Fitting a nanobody to peptide-methionine (R)-S-oxide reductase

This site on peptide-methionine (R)-S-oxide reductase mixes strands bearing valine, threonine and phenylalanine with loops rich in proline and glycine. A binder must cover nonpolar surface while satisfying the hydroxyls and backbone groups it buries. All structures and binding effects here are computed, not measured.

Target: MSGKDQVMDQEAARRSEEEWRHCLLPQAYRVLREHGTERPGSSPLNGEKRAGTYHCAGCGAPLFDSVTKFESGTGWPSFFRPVEGAVATTTDRAHGMVRTEVHCASCHGHLGHVFPDGPPPTGMRFCMNGVALRFEPAPDQPAG

Starting nanobody: EVQLVESGGGLVQAGGSLRLSCVASGITLELNLTAWYRQPPGNERDWVATIFDDKTNYADSVKGRFTVSRDNAKNTLYLQMNSLEPEDTATYYCWDFLHQIWGQGTLVTVSS

Computed backbone of the complex, before any changes:
Amino acid sequence: MSGKDQVMDQEAARRSEEEWRHCLLPQAYRVLREHGTERPGSSPLNGEKRAGTYHCAGCGAPLFDSVTKFESGTGWPSFFRPVEGAVATTTDRAHGMVRTEVHCASCHGHLGHVFPDGPPPTGMRFCMNGVALRFEPAPDQPAG
Amino acid sequence: EVQLVESGGGLVQAGGSLRLSCVASGITLELNLTAWYRQPPGNERDWVATIFDDKTNYADSVKGRFTVSRDNAKNTLYLQMNSLEPEDTATYYCWDFLHQIWGQGTLVTVSS
Repeated sequence: MSGKDQVMDQEAARRSEEEWRHCLLPQAYRVLREHGTERPGSSPLNGEKRAGTYHCAGCGAPLFDSVTKFESGTGWPSFFRPVEGAVATTTDRAHGMVRTEVHCASCHGHLGHVFPDGPPPTGMRFCMNGVALRFEPAPDQPAG
Repeated sequence: EVQLVESGGGLVQAGGSLRLSCVASGITLELNLTAWYRQPPGNERDWVATIFDDKTNYADSVKGRFTVSRDNAKNTLYLQMNSLEPEDTATYYCWDFLHQIWGQGTLVTVSS
């Protein structure tokens, strides 16, 4: 693998919007760069049960471990804890609501929101757009 | 600069009550997701309660006994702890998710 691929990942935070538009699928671009929200129930990651890691679809940074994923009933992939240091937040004010927006700490791509109605051990629900994530299954374990 | 400073801990007898305070500076608590955690001696930090805006959430072990609240004028969170048990003995920490910061903690000791 060439060093260009590694440099582009390491430099994702400096990528222009035109570069992002060319390297992301349109749905992912709308979420990561334009703060869109996918329709509930639309992501195949809602049903993903395998062990593995959920990465930023923009820059590849690891964001959530599968062990923190839980069924929330909302129609979006939900996690109770991010990988340490993987996400950052801003205050989102819309339509008389105040919410906590969550984005990738490395490339600043919008991921979703976090809510205080989640399960132990954090009491938090990270409600993520599935198109902003790429799932990497853990290495297969041999049968028995 | 953002700081959280807990206070109000101390020694209390089982069945008693105590109110902890968390004073914030450099941020406005009304707009932040904040939580209380506690670390029992020799154990990991455990989640106790979370508050954002007017919404609250509690760990099962404290539900009905503890109440989290916020005084926006004083930029202060409170944890009202009632019907204390020896198992509530811990250092209690305030946490601000937005800035990823902890306070220094305040020790609560519940004697039988």

Numbering runs sequentially along each chain, without an antibody scheme. Every swap is in the binder and is made on the incumbent, the best design so far.

Q: Which way do L31→I and F97→Y shift predicted affinity?

A: Downward. In the incumbent, L31 in CDR1 touches target V98, and F97 in CDR3 lies against target T89, T100, V114 and F126. Tyrosine's hydroxyl may suit that patch poorly, but the design has no reliable pose to check.

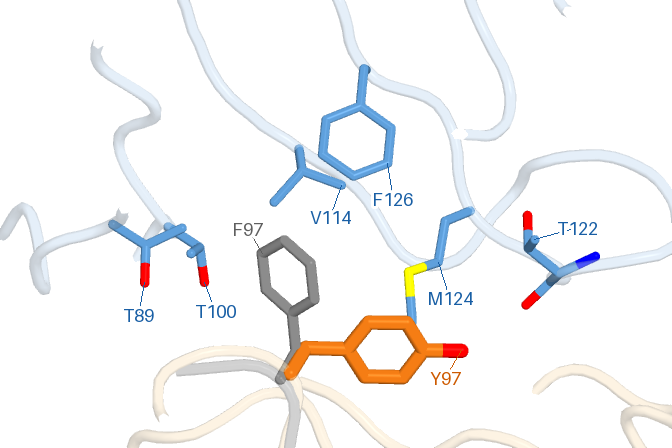
F97→Y overlaid on the earlier pose near target T89, T100, V114 and F126, with the old side chain gray, the new orange and target residues blue. The close-ups each come from a single predicted structure, whose polar contacts are dashed; only those that persist from model to model count as bonds in the text.

Q: Assume T50→S and N57→K are introduced in CDR2. Is binding predicted to drop?

A: Yes. T50 touches target P116, and N57 hydrogen-bonds to the target backbone at P116 and G118. Serine lacks a methyl and lysine lacks the amide, so either could matter. The modelled placement becomes uncertain.

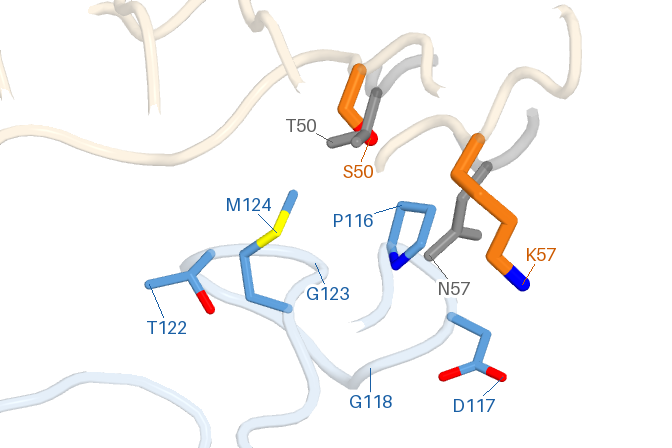
N57→K and T50→S near target P116 and G118.

Q: Do L31→K, L33→I and F52→Y leave predicted binding unchanged?

A: No, it goes down, with no dependable pose. L33 covers target V114 and M124, and F52 covers target V98, R99 and P116. Added polarity or altered branching may disturb this packing.

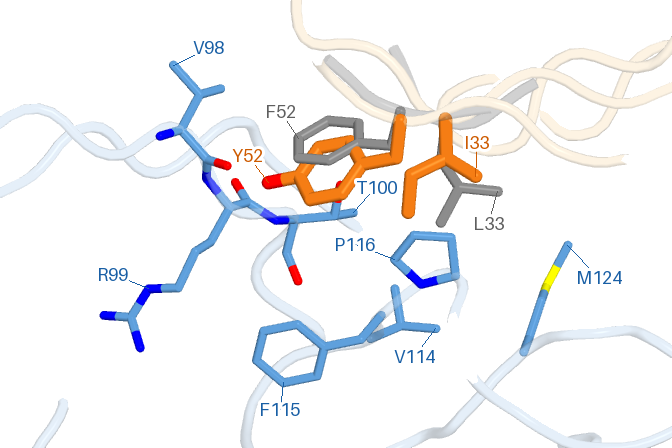
F52→Y and L33→I overlaid on the earlier pose near target V98, V114, P116 and M124.

Q: Would N57→S with F97→D hurt the binder's modelled grip?

A: Yes, it would weaken, and the pose is unresolved. Serine may fall short of the backbone that N57 reaches, while aspartate brings charge to the nonpolar patch beneath F97.

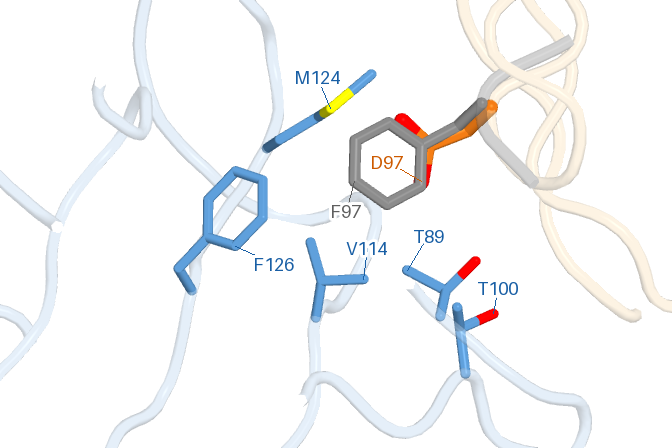
F97→D overlaid on the earlier pose near target V114 and F126.

Q: Is the design with F52→V and K55→M a weaker or stronger predicted partner?

A: Much stronger, it appears, and it becomes the incumbent. V52 keeps only target P116 of the ring's former contacts. M55 packs against target F115 and P116, where lysine only grazed the proline.

The pose shifts: binder Y37 bonds to the backbone of target P121, D53 meets target V98, T50 moves from target P116 to M124, and F97 leaves target T89. Less bulk and charge may allow better seating, though neither swap is tested alone.

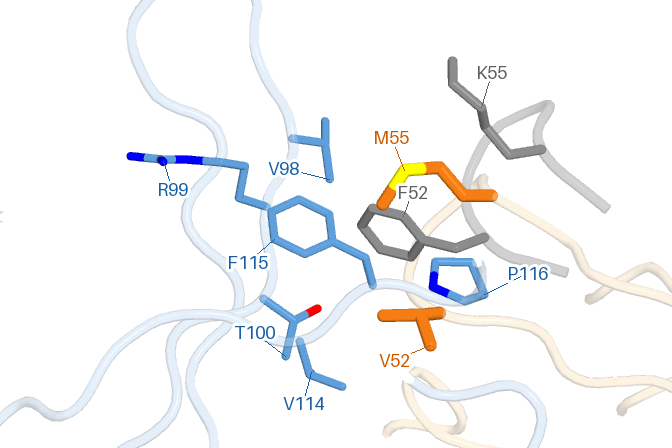
F52→V and K55→M near target V98, F115 and P116.

Q: What affinity change is expected from N32→R and T50→R?

A: A large decrease, with no trustworthy pose. N32 only brushes target T91, but T50 bonds to the backbone of target T122 and touches M124. Arginine there is probably too long.

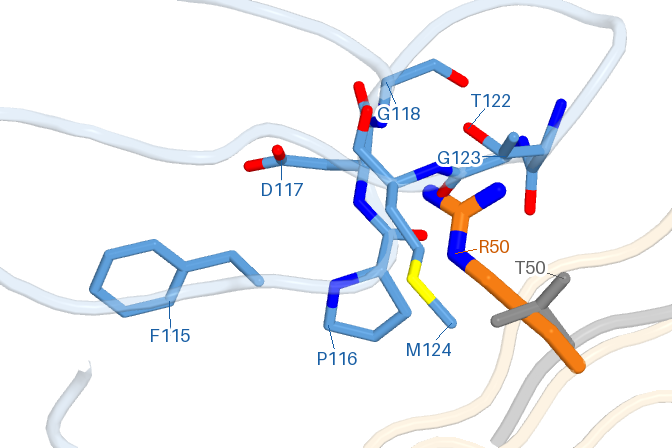
T50→R overlaid on the earlier pose near target T122 and M124.

Q: In which direction do H99→K and Q100→N move predicted affinity?

A: Upward, and both carry forward. Binder position 99 makes no lasting contact before or after. Q100 rests against target E84, and the shorter N100 adds a hydrogen bond to it, a plausible source of the gain.

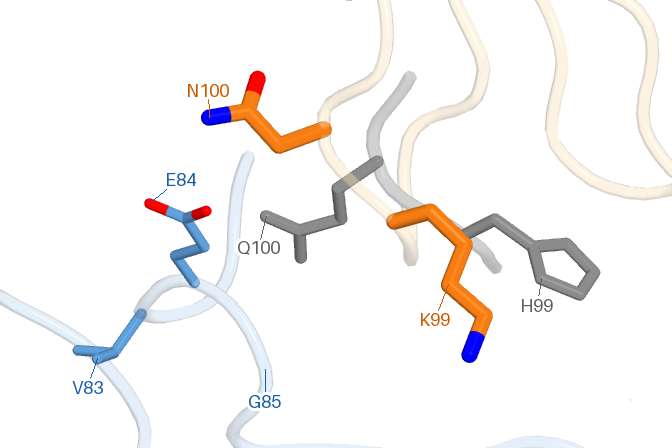
Q100→N and H99→K near target E84.

Q: Suppose L33→R and D53→G are made. Does predicted binding fall?

A: Yes, sharply, and the pose is uncertain. L33 covers target T100, V114 and M124, an unpromising home for a charge. D53 bonds to both the side chain and backbone of target T100, and glycine has no side chain to do so.

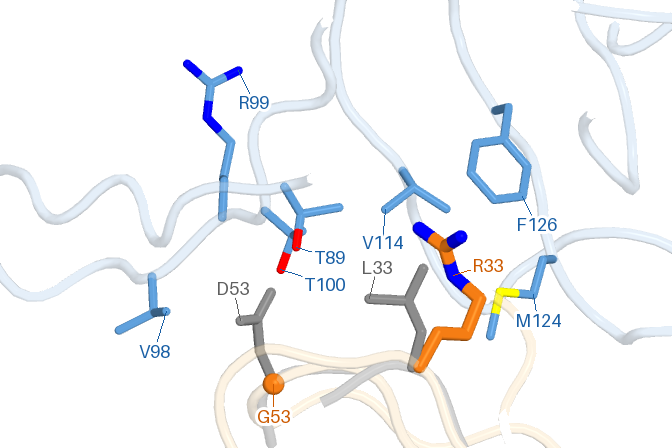
L33→R and D53→G overlaid on the earlier pose near target T100, V114 and M124.

Q: Is modelled binding unchanged by L33→A, T50→L and L98→A?

A: No, it drops steeply. A33 merely skims target M124, and A98 loses leucine's contact with target T89. L50 touches target P116, G123 and M124 but gives up the T122 backbone bond. New contacts, including a salt bridge from binder E30 to target R93, apparently cannot compensate.

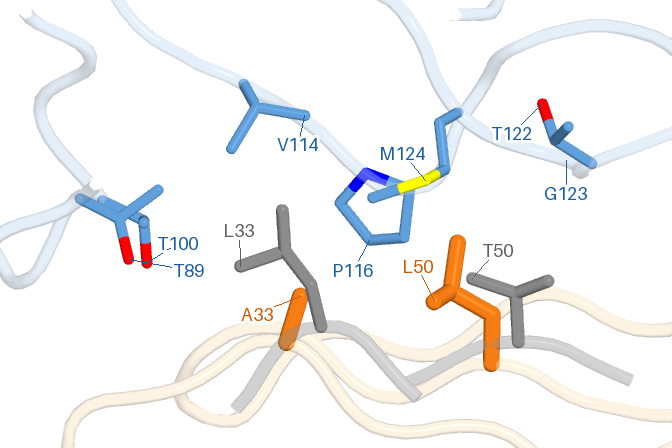
T50→L and L33→A near target V114, T122 and M124.

Q: Would T34→F and F97→S loosen the predicted grip?

A: Yes, greatly. F97 now lies on target T122 and M124, and T34 grazes M124, but neither replacement holds a contact. Binder W47 also loses its hold on target P121 and the T122 backbone, and N100 its bond to target E84, suggesting wider disruption.

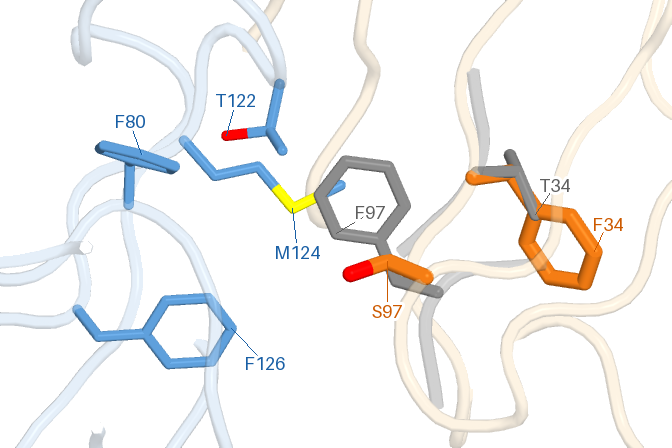
F97→S and T34→F near target T122 and M124.

Q: Do M55→V and N57→L make a weaker or stronger partner?

A: Far weaker, by prediction, with no settled pose. Both original residues touch target P116, and N57 bonds to the target backbone at P116, G118 and G123. Leucine's side chain cannot form those bonds, and valine may lack methionine's reach.

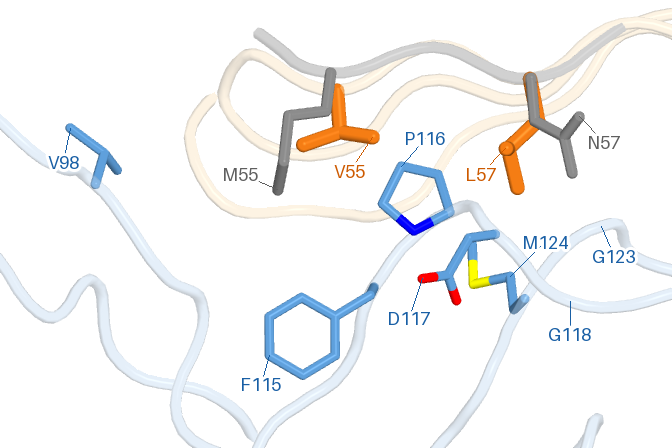
N57→L and M55→V overlaid on the earlier pose near target P116, G118 and G123.

Q: What is the expected effect of L33→A, D53→G and M55→K?

A: A large loss of affinity, with no reliable placement. The swaps trim the cover over target V114 and M124, remove the side chain bonding to target T100, and return a charge beside target P116. Their shares cannot be separated.

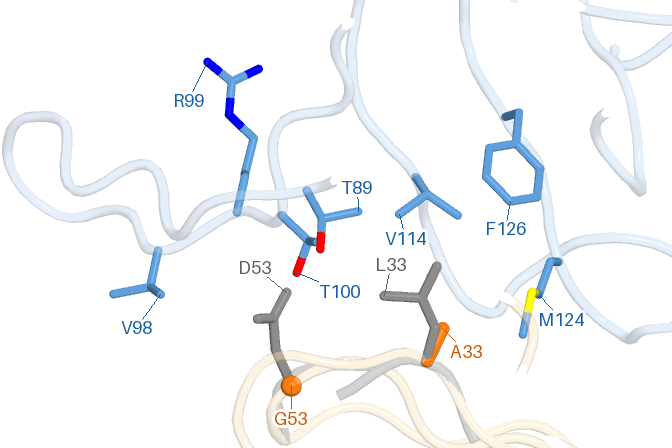
L33→A and D53→G near target T100, V114 and M124.

Q: Which way does predicted affinity go with T34→P, D53→T and F97→V?

A: Upward, making this the incumbent. P34 grazes target M124 as threonine did. T53 keeps the target V98 contact and a bond to T100 without a charge, though the backbone bond goes. V97 keeps target M124 and trades T122 for R81.

Elsewhere, binder L31's backbone bonds to target T89, V52 reaches target T100, and W95 meets target R81. The gain may come from this broader fit.

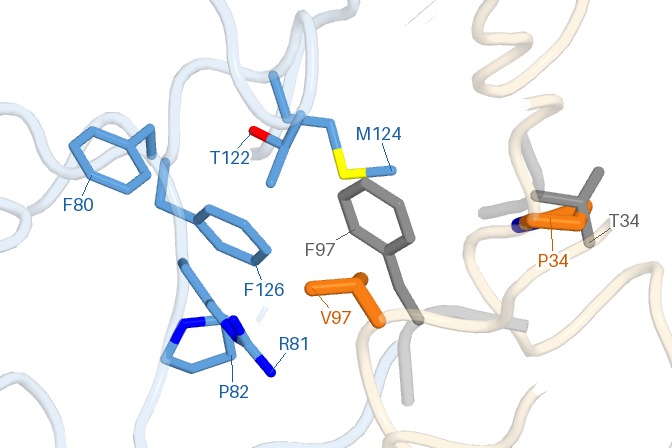
F97→V and T34→P near target R81, T122 and M124.

Q: Assume L33→Y and N100→W. Is binding predicted to drop?

A: Yes, heavily. Y33 abandons leucine's contacts with target V114, M124 and F126 for T89 and T100, bonding to the latter. W100 spreads over target R81, V83 and E84 and bonds to the P82 backbone, but loses asparagine's bond to R81. The new contacts seem a poor exchange.

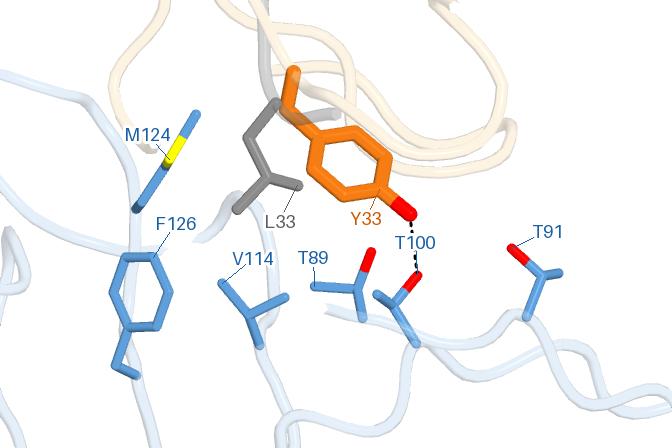
L33→Y near target T100, V114, M124 and F126.

Q: Do M55→W, T56→W and N57→D leave predicted binding level?

A: No, it falls a long way. W55 keeps target P116 and adds a bond to the V98 backbone, while position 56 stays peripheral. D57 loses asparagine's backbone bonds, plausibly because a carboxylate cannot donate to carbonyls, and sits near the like-charged target D117.

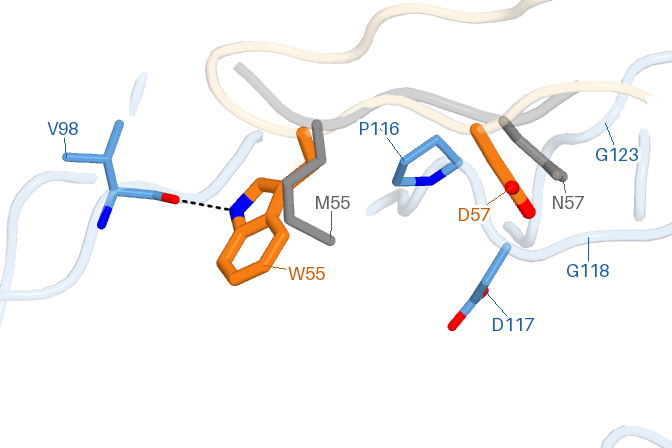
N57→D and M55→W near target V98, P116, D117 and G118.

Q: Would L31→I, T50→V and L98→R hurt the modelled grip?

A: Yes, severely, leaving the pose unresolved. L31 and L98 bond through their backbones to target T89 and G85, so the role of their side chains is unclear. Valine mimics T50's shape but lacks the hydroxyl that may anchor it to target T122.

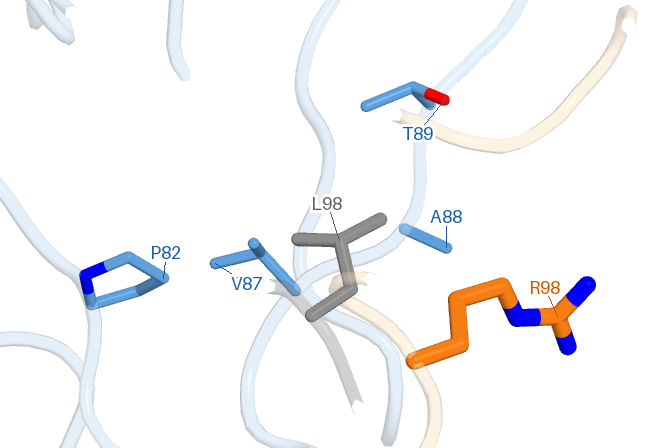
L98→R overlaid on the earlier pose near target V87 and T89.

Q: Is the design with T56→A, L98→Q and N100→D a weaker or stronger partner?

A: Much weaker, the prediction suggests. Position 56 still only skims target P116. Q98 exchanges the backbone bond with target G85 for a bond to T89. D100 loses the bond to target R81 and puts negative charge beside E84, probably causing repulsion.

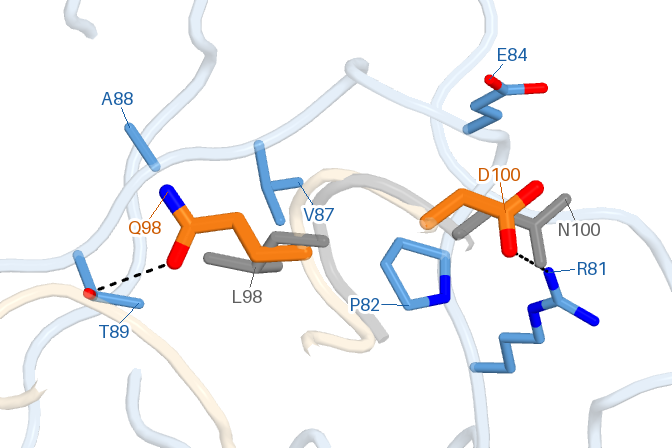
L98→Q and N100→D near target R81, E84 and T89.

Q: What affinity change is expected from T56→L and L98→T?

A: A decrease. L56 remains marginal at target P116, and T98 keeps the backbone bond with target G85. Binder N100 loses its bond to target R81, though the local contacts do not explain why.

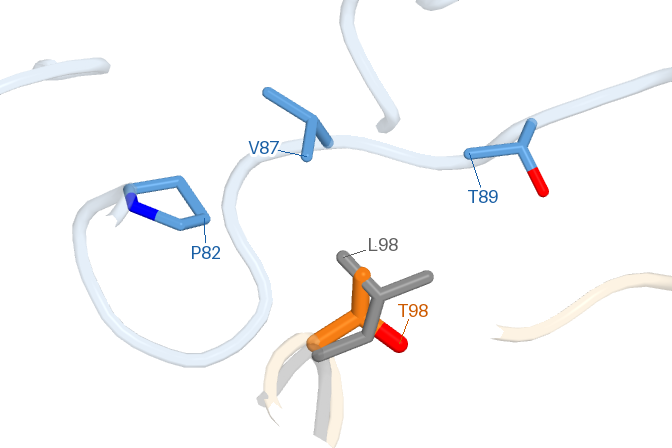
L98→T near target P82, V87 and T89.

The best design overall carries T34→P, F52→V, D53→T, K55→M, F97→V, H99→K and Q100→N. It is predicted to bind far better than the start, with a confidently modelled interface.

Final nanobody: EVQLVESGGGLVQAGGSLRLSCVASGITLELNLPAWYRQPPGNERDWVATIVTDMTNYADSVKGRFTVSRDNAKNTLYLQMNSLEPEDTATYYCWDVLKNIWGQGTLVTVSS

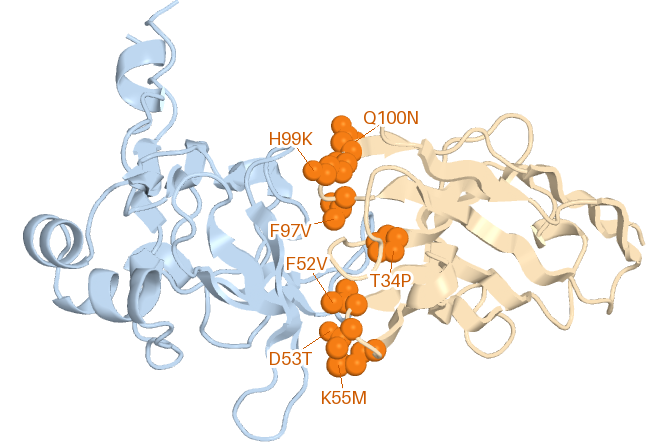
The final complex, with the target pale blue, the binder pale orange and changed side chains as orange spheres.

The predictions favor compact nonpolar side chains over the target's strands: binder L33 on target V114, M124 and F126, V52 on T100 and V114 through P116, and V97 on R81 and M124. M55 covers target P116, while framework Y37 and W47 hold the target loop around P121.

They also favor small, neutral hydrogen-bonding groups: binder T50 at the backbone of target T122, N57 at the backbones of P116, G118 and G123, T53 at T100, and N100 at R81 beside E84. Leucines remain preferred at binder positions 31 and 98.

Because swaps come in groups, individual preferences remain inferences. The computed outcomes argue against replacing L33, T50 or N57, stripping position 53 to glycine, adding polarity at 97, or placing acids near target E84 and D117.